# A helical minibinder for a LysR family regulator

The target, a LysR family transcriptional regulator from Actinomycetes, possibly a single domain of it: MELRYLEYFVAVAEERSFTRAAARLHVVQSAVSAAIKTLERELRIEILRRTSREVALTEAGEVLLPRARAIIGGVREAIDAVDGVRGVVGGRYGWG

The starting design, an 84-residue minibinder: SIEKKVLKRLIKIIRRLAKYVVRVIKKRLKAKLKGGEGSKETAEEAERVLKKVKKRFRKIFRKIAREADDDDDDEAEEEAEEEE

Predicted complex (target, then binder):
């Protein structure tokens, strides 16, 4: 399981379109679709539905979305904190 | 309930993901220490950052786990108050 699968899910949920999500993520649509299928397999439930008009969240997708955002945010905070470790001179900043 | 099933399975996914992410962050911190001066202050800062990251993920896990169990507690509350 990779973090990008949660990121792809969030993008599809926000764009309501696999095509627009793939464009936003700079990946091919098949990679986005595969990530969603992997998440659905791991959760053993569908998280998105495709209708003739648009893509929508299932009830399970509605549950997952805020938790996916929290996980992604936690990882981003972690990376930012790591990048803030620069050594004595190059500290977070600024004057002290 | 759908919510509980999703949350319980998500806990397993997050636990696996958190272990991997901590490993990646440790490697990244190690690379920064090698690429820089590698002072004791920098190493201590790196340890503090790693502890904060672990605590953050543990807090996310506990919140989701609590949400996964709340309805179970409500279901058991009617008659399972005999755990005294």
């Amino acid at each position: 399981m990779e973090l990008r699968y949660l990121e792809y899910f969030v993008a599809v949920a926000e764009e309501r379109s696999f095509t627009r999500a793939a464009a936003r993520l700079h990946v091919v649509q098949s990679a986005v679709s595969a990530a969603i299928k992997t998440l659905e397999r791991e959760l053993r439930i569908e998280i998105l539905r495709r209708t003739s008009r648009e893509v929508a969240l299932t009830e399970a997708g509605e549950v997952l979305l805020p938790r996916a955002r929290a996980i992604i945010g936690g990882v981003r905070e972690a990376i930012d904190a790591v990048d803030g470790v620069r050594g004595v001179v190059g500290g977070r900043y600024g004057w002290g | 309930s759908i919510e509980k099933k999703v949350l319980k399975r998500l806990i397993k996914i997050i636990r696996r993901l958190a272990k991997y992410v901590v490993r990646v962050i440790k490697k990244r911190l190690k690379a920064k220490l090698k690429g820089g001066e590698g002072s004791k202050e920098t190493a201590e800062e790196a340890e503090r950052v790693l502890k904060k990251v672990k605590k953050r993920f543990r807090k996310i896990f506990r919140k989701i786990a609590r949400e996964a169990d709340d309805d179970d507690d409500d279901e058991a509350e009617e008659e399972a108050e005999e755990e005294e």

The binder laid two helices across a largely helical site. At one end were the target's Leu43, Arg44 and Ala60 to Arg67. A hydrophobic stretch ran from there through Ile71, Val75 and Ala78 to Val82 and a loop beginning at Val85. All structures and changes in binding described here came from prediction, not measurement. Every mutation was made in the binder, and each variant was built on and compared with the running best.

## Around the target's Arg67 and N-terminus

The first variant had proline in place of Lys12, aspartate in place of Glu67 and asparagine in place of Glu84. Of the old residues, only Glu67 had a steady contact, a salt bridge with the target's Arg67. The combination was predicted to be advantageous and became the running best. Asp67 kept the bridge, while the binder's Arg9 gained hydrogen bonds to the target backbone at Leu43 and Arg44. Proline may have bent the first helix into a closer fit, but no single mutation could be credited.

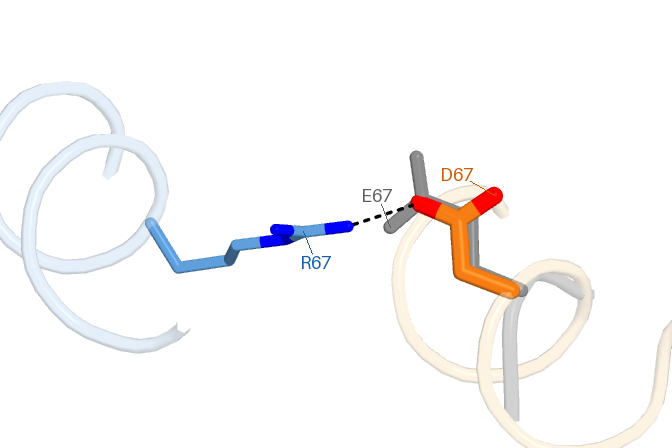
Aspartate in place of Glu67 beside the target's Arg67, with the old side chain gray, the new one orange and target residues blue. These views use one predicted model apiece and draw its polar contacts as dashes; only those that persist from model to model count as bonds in the text.

Next came glutamine in place of Glu3 and valine in place of Leu7. Both originals had rested on the target's Val63, with Glu3 also salt-bridging Arg67 and Leu7 lying against it. The prediction was that the pair was damaging, so it was dropped. Neutral Gln3 lost the salt bridge and the shorter Val7 no longer reached Val63; either loss could have been responsible.

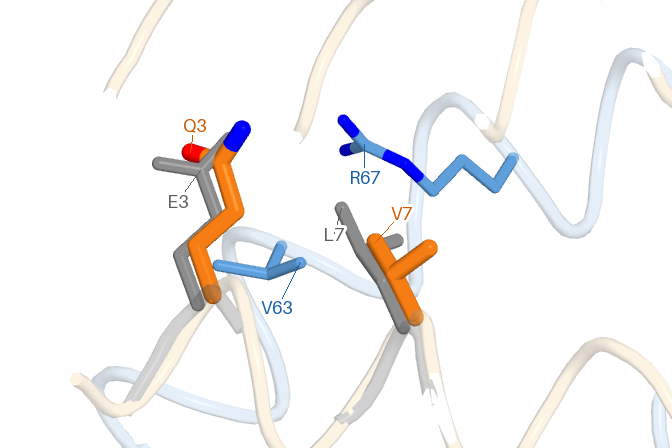
Glutamine in place of Glu3 and valine in place of Leu7, with the target's Val63 and Arg67.

Isoleucine in place of Leu17, which touched the target's Leu3, was combined with glutamate in place of Asp74, a loop residue without a steady contact. This variant was predicted to be advantageous, and both mutations were kept. Ile17 met the target's Glu2 and Ile71 as well as Leu3, whereas Glu74 made no lasting contact. A better fit of the differently branched side chain at 17 seemed the likelier cause, though it was not tested alone.

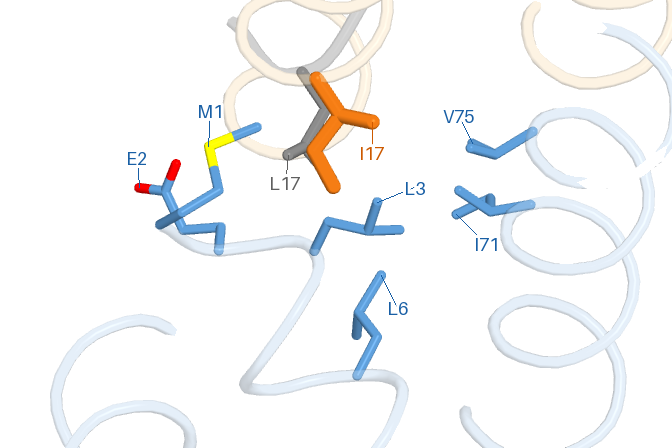
Isoleucine in place of Leu17, near the target's Glu2, Leu3 and Ile71.

## The Val82 patch and the Leu43 edge

The binder's Leu29 lay against the target's Val82 and Val85. Alanine in place of Leu29 was predicted to be damaging and was not kept. The methyl group only grazed Val82, and the binder's Arg28 lost its contact there too. This hydrophobic patch apparently needed a longer side chain to cover it.

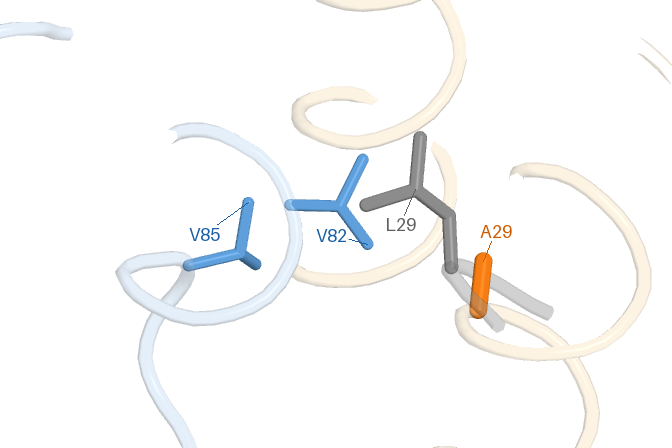
Alanine in place of Leu29, with the target's Val82 and Val85.

Another variant carried isoleucine in place of Arg9 and histidine in place of Ile25. Arg9 had lain along the target's Leu43 and Arg44, and Ile25 on Ala78 and Val82. The predicted effect was severely damaging, and both were discarded. Ile9 reached only Leu43, and His25 shifted from Ala78 to Ile79. Removing the like charge near Arg44 was not enough to compensate for whatever went amiss, perhaps the shorter reach at 9 or a polar ring among hydrophobic residues.

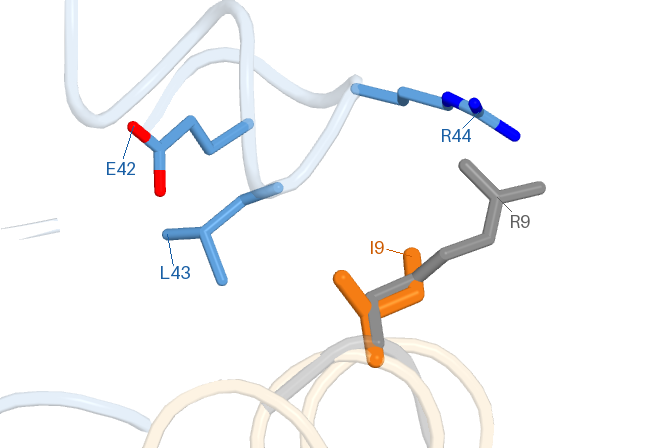
Isoleucine in place of Arg9, with the target's Glu42, Leu43 and Arg44.

Aspartate in place of Leu29 was then paired with arginine in place of Val53, altering the residues that covered the target's Val82 and Val85, and Ala78, respectively. This was predicted to be strongly damaging and went no further. Asp29 hardly met Val82, Arg53 lay over Ala78 and Ala81, and the binder's Lys32 lost its hydrogen bond to the backbone of Val85. Charges on this nonpolar surface probably paid for shedding water without finding partners.

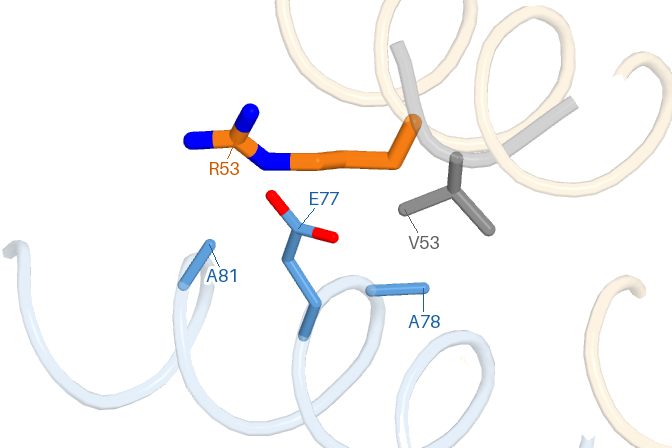
Arginine in place of Val53, with the target's Glu77, Ala78 and Ala81.

## The loop after Val82

The following variant had alanine in place of Gly36, which had no steady contact, and glutamine in place of Glu45, which touched the target's Val85. Predicted to be advantageous, it became the running best. Gln45 stayed on Val85 and added a hydrogen bond to the backbone of the target's Gly84, while Ala36 brushed Gly87. An amide can donate to a backbone carbonyl as a carboxylate cannot, though alanine may also have helped by steadying the binder's helix.

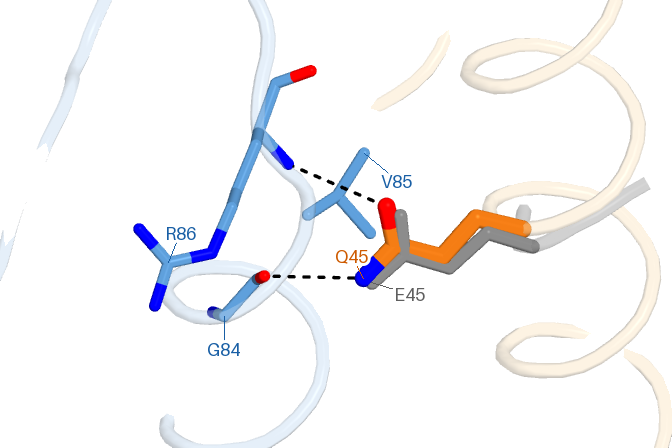
Glutamine in place of Glu45, with the target's Gly84, Val85 and Arg86.

Phenylalanine in place of Lys32 came with tyrosine in place of Phe57. Lys32 had touched the target's Val82 and Val85 and hydrogen-bonded to the latter's backbone; Phe57 had covered Gly74 and Val75. Together they were predicted to be damaging and were set aside. Tyr57 bonded to the target backbone at Ile71 and Val75, but Phe32 could not replace the lysine's hydrogen bond, and Gln45 lost its own. The loosened hold on the loop may have outweighed the gain.

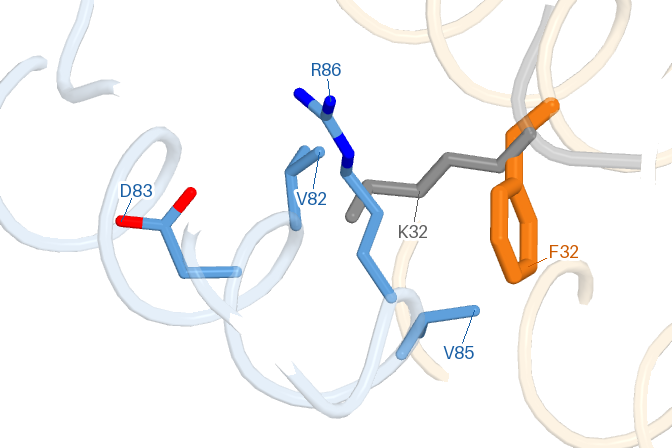
Phenylalanine in place of Lys32, with the target's Val82, Asp83, Val85 and Arg86.

## Along the hydrophobic stretch

The binder's Leu10 sat against the target's Leu64, Arg67 and Ile71, and its Val49 against Ala81, Val82 and Val85. Valine in place of Leu10 with alanine in place of Val49 was damaging in the prediction, leaving the running best unchanged. Val10 made only glancing contact with Leu43 and Leu64, and Ala49 retained just Ala81. The smaller side chains probably left gaps.

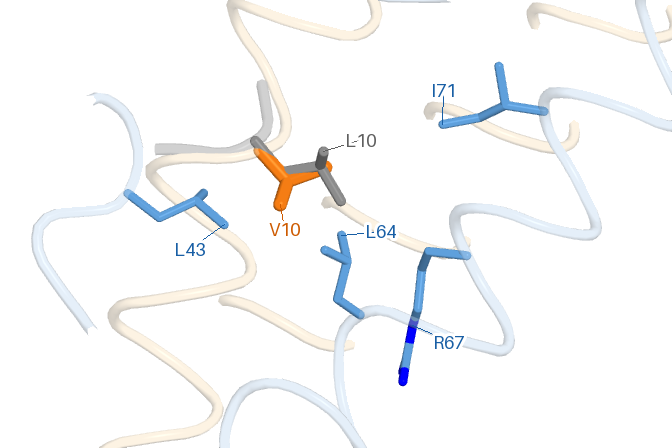
Valine in place of Leu10, with the target's Leu43, Leu64, Arg67 and Ile71.

Valine in place of Ile25 removed one carbon from a residue touching the target's Ala78 and Val82. It was predicted to be advantageous and was carried forward. Val25 kept Val82 and exchanged Ala78 for the target's Trp95, although the binder's Leu10 lost Ile71 and its Val21 lost Val75. A compact, still nonpolar side chain may have given the target's tail room to settle.

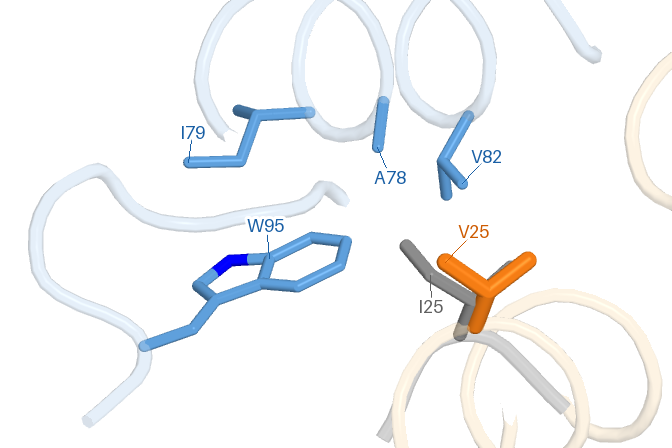
Valine in place of Ile25, with the target's Ala78, Ile79, Val82 and Trp95.

## The rim and the target's tail

The binder's Ile2 touched the target's Ile45, Glu59 and Ala60. Valine in place of Ile2 was predicted to be tolerated, with no clear change, so isoleucine stayed. Val2 reached the same partners, suggesting that the extra carbon added little.

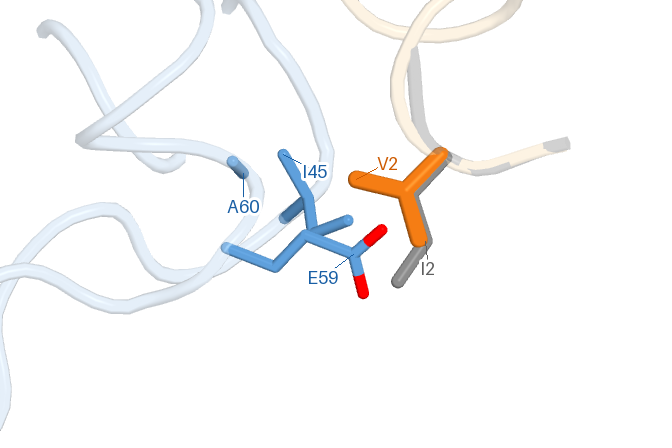
Valine in place of Ile2, with the target's Ile45, Glu59 and Ala60.

Glutamate in place of Arg28 reversed the charge of a residue that by then only skimmed the target's Val82. The reversal was tolerated but neutral in the prediction, and was not adopted. Glu28 lay against the target's Trp95; neither side chain formed a salt bridge in this setting, which may explain the indifference.

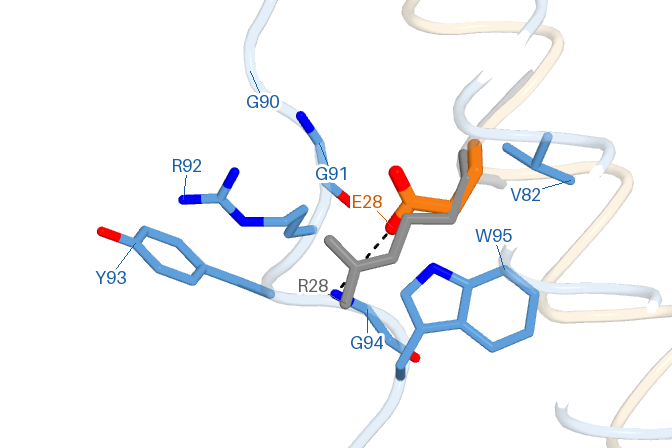
Glutamate in place of Arg28, with the target's Val82 and Gly90 to Trp95.

Valine in place of Thr42 altered a residue in faint contact with the target's Val85 and Arg86. It was predicted to be tolerated without benefit, and threonine remained. Val42 brushed the same residues and Gly87, probably too lightly for its greater hydrophobicity to matter.

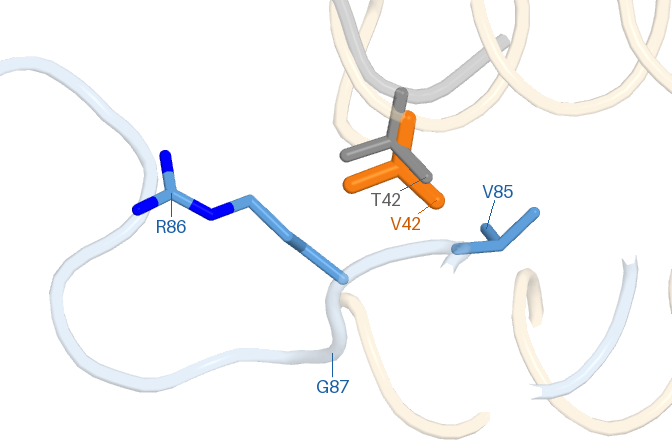
Valine in place of Thr42, with the target's Val85, Arg86 and Gly87.

The binder's Val24 rested on the target's Trp95. With tryptophan in place of Val24, predicted binding was about the same, so the mutation was tolerated but not retained. The ring lay on the target's Ile79 and Val82 instead, and the binder's Ile17 lost Leu3. The added bulk seemed merely to trade contacts.

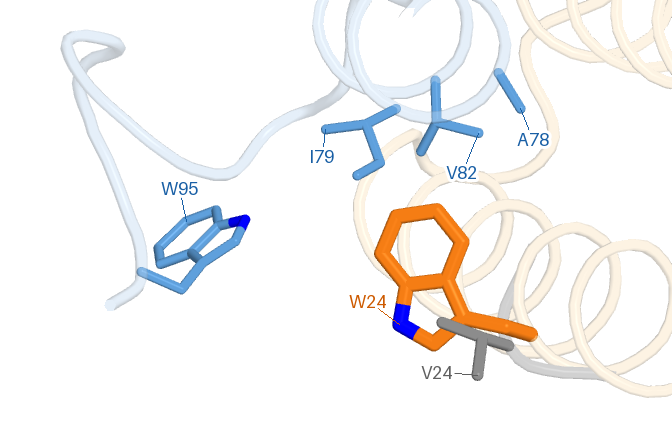
Tryptophan in place of Val24, with the target's Ala78, Ile79, Val82 and Trp95.

One variant combined histidine in place of Arg16, valine in place of Ala31 and asparagine in place of Lys32. Arg16 had salt-bridged the target's Glu2 and Glu42, Ala31 had grazed Val88, and Lys32 had held the loop around Val85. The set was predicted to be damaging and was dropped. His16 lost the bridges, Val31 had no steady contact, and Asn32 bonded to the backbone of Val82 instead of Val85. Losing either long, positive side chain could have accounted for it.

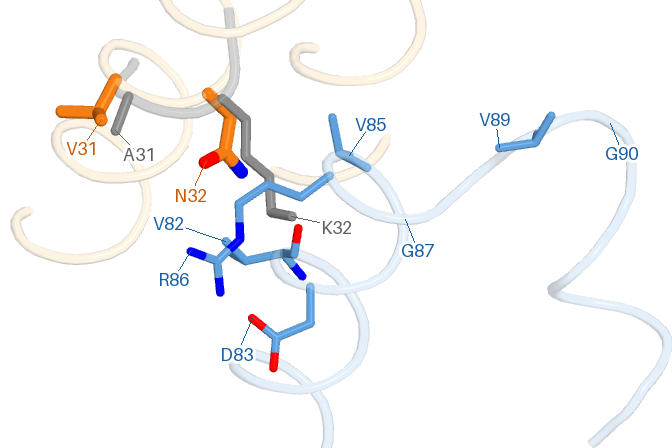
Asparagine in place of Lys32 and valine in place of Ala31, near the target's Val82, Val85, Arg86 and Gly87.

## Across the first helix

Valine in place of Ile2 and tryptophan in place of Val24 were then combined, changing the residues on the target's Ile45, Glu59 and Ala60 and on its Trp95. The pair was predicted to be tolerated, with no net effect, and the running best stood. Val2 lost Ile45 and Trp24 again met Ile79 and Val82, with no sign that the two reinforced each other.

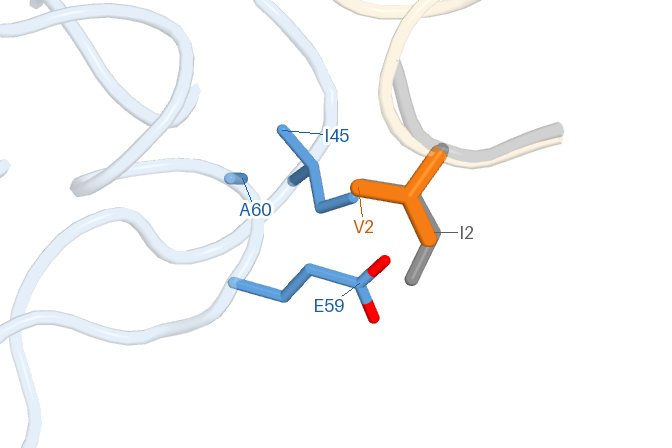
Valine in place of Ile2 in the double mutant, with the target's Ile45, Glu59 and Ala60.

A related variant had valine in place of Ile2, tryptophan in place of Val24 and also valine in place of Ile14, which touched the target's Ile71. Again the prediction was a tolerated, essentially neutral change, and none was kept. Val14 still reached Ile71, so the shorter branch apparently sufficed.

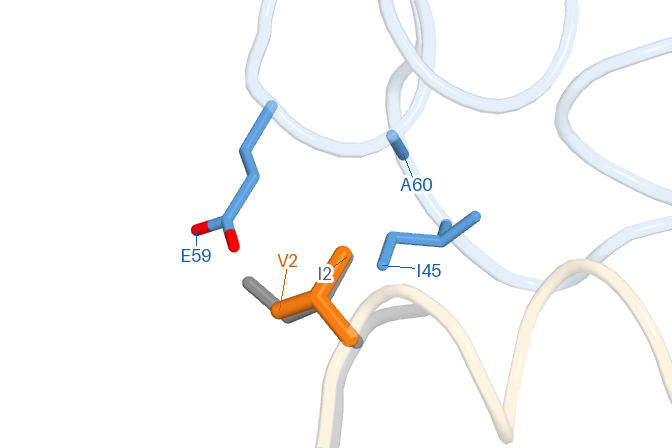
Valine in place of Ile2 in the triple mutant, with the target's Ile45, Glu59 and Ala60.

Methionine in place of Arg9 came with lysine in place of Val21 and isoleucine in place of Val49. Arg9 had hydrogen-bonded to the backbone of the target's Leu43, Val21 had skimmed Val75 and Ala78, and Val49 had covered Ala81, Val82 and Val85. The variant was predicted to be severely damaging and was discarded. Met9 kept the packing but not the bond, Lys21 put a charge against Leu3 and Val75, and Ile49 lost Val82. The binder's Lys32 and Gln45 also lost their backbone hydrogen bonds, so several causes were plausible.

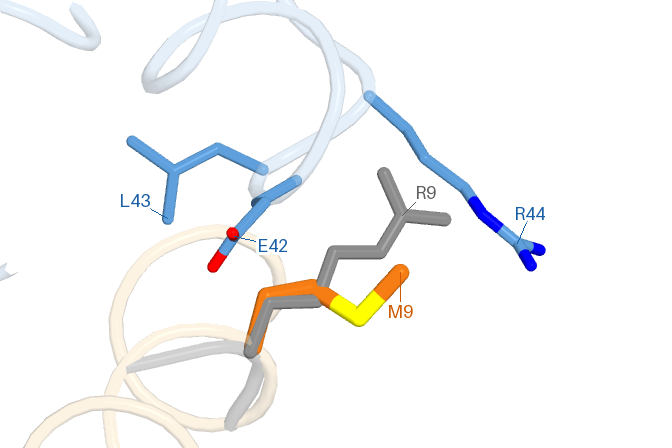
Methionine in place of Arg9, with the target's Glu42, Leu43 and Arg44.

## The resulting interface

The best design overall was the variant that introduced Val25: SIEKKVLKRLIPIIRRIAKYVVRVVKKRLKAKLKGAEGSKETAEQAERVLKKVKKRFRKIFRKIARDADDDDDEEAEEEAEEEN

It also carried Pro12, Ile17, Ala36, Gln45, Asp67, Glu74 and Asn84. It was predicted to bind far better than the starting design, with a confidently modelled interface.

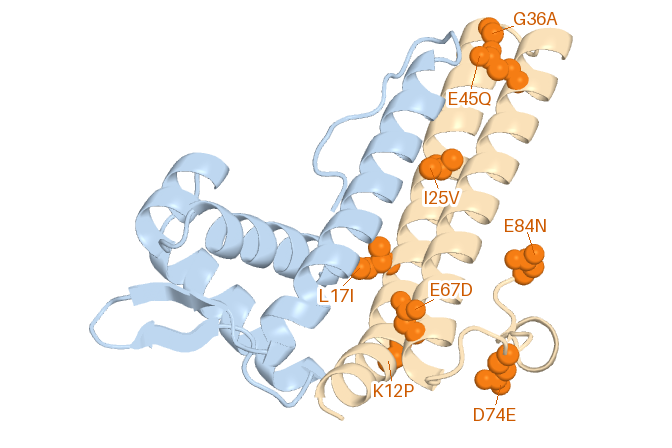
The final complex, with the target pale blue, the binder pale orange and side chains that differ from the start as orange spheres.

The predictions favored a closely fitted hydrophobic face, with the binder's Leu7 and Leu10 near the target's Val63 and Leu64, Ile17 between Leu3 and Ile71, and Val25, Leu29, Val49 and Val53 over Ala78 to Val85. Single mutations gave the clearest evidence: position 29 preferred leucine to alanine, and position 25 preferred valine to isoleucine.

Around that face they favored, on evidence from combined mutations, acidic binder residues at 3 and 67 for the target's Arg67, arginine at 16 for its Glu2 and Glu42, and hydrogen-bond donors to its backbone at 9, 32 and 45. Binder positions 2, 14, 24, 28 and 42 accepted the substitutions tried. The changes to avoid, according to the predictions, were shrinking Leu29 or both Leu10 and Val49, putting charges on the hydrophobic stretch, and giving up the polar contacts at its edges.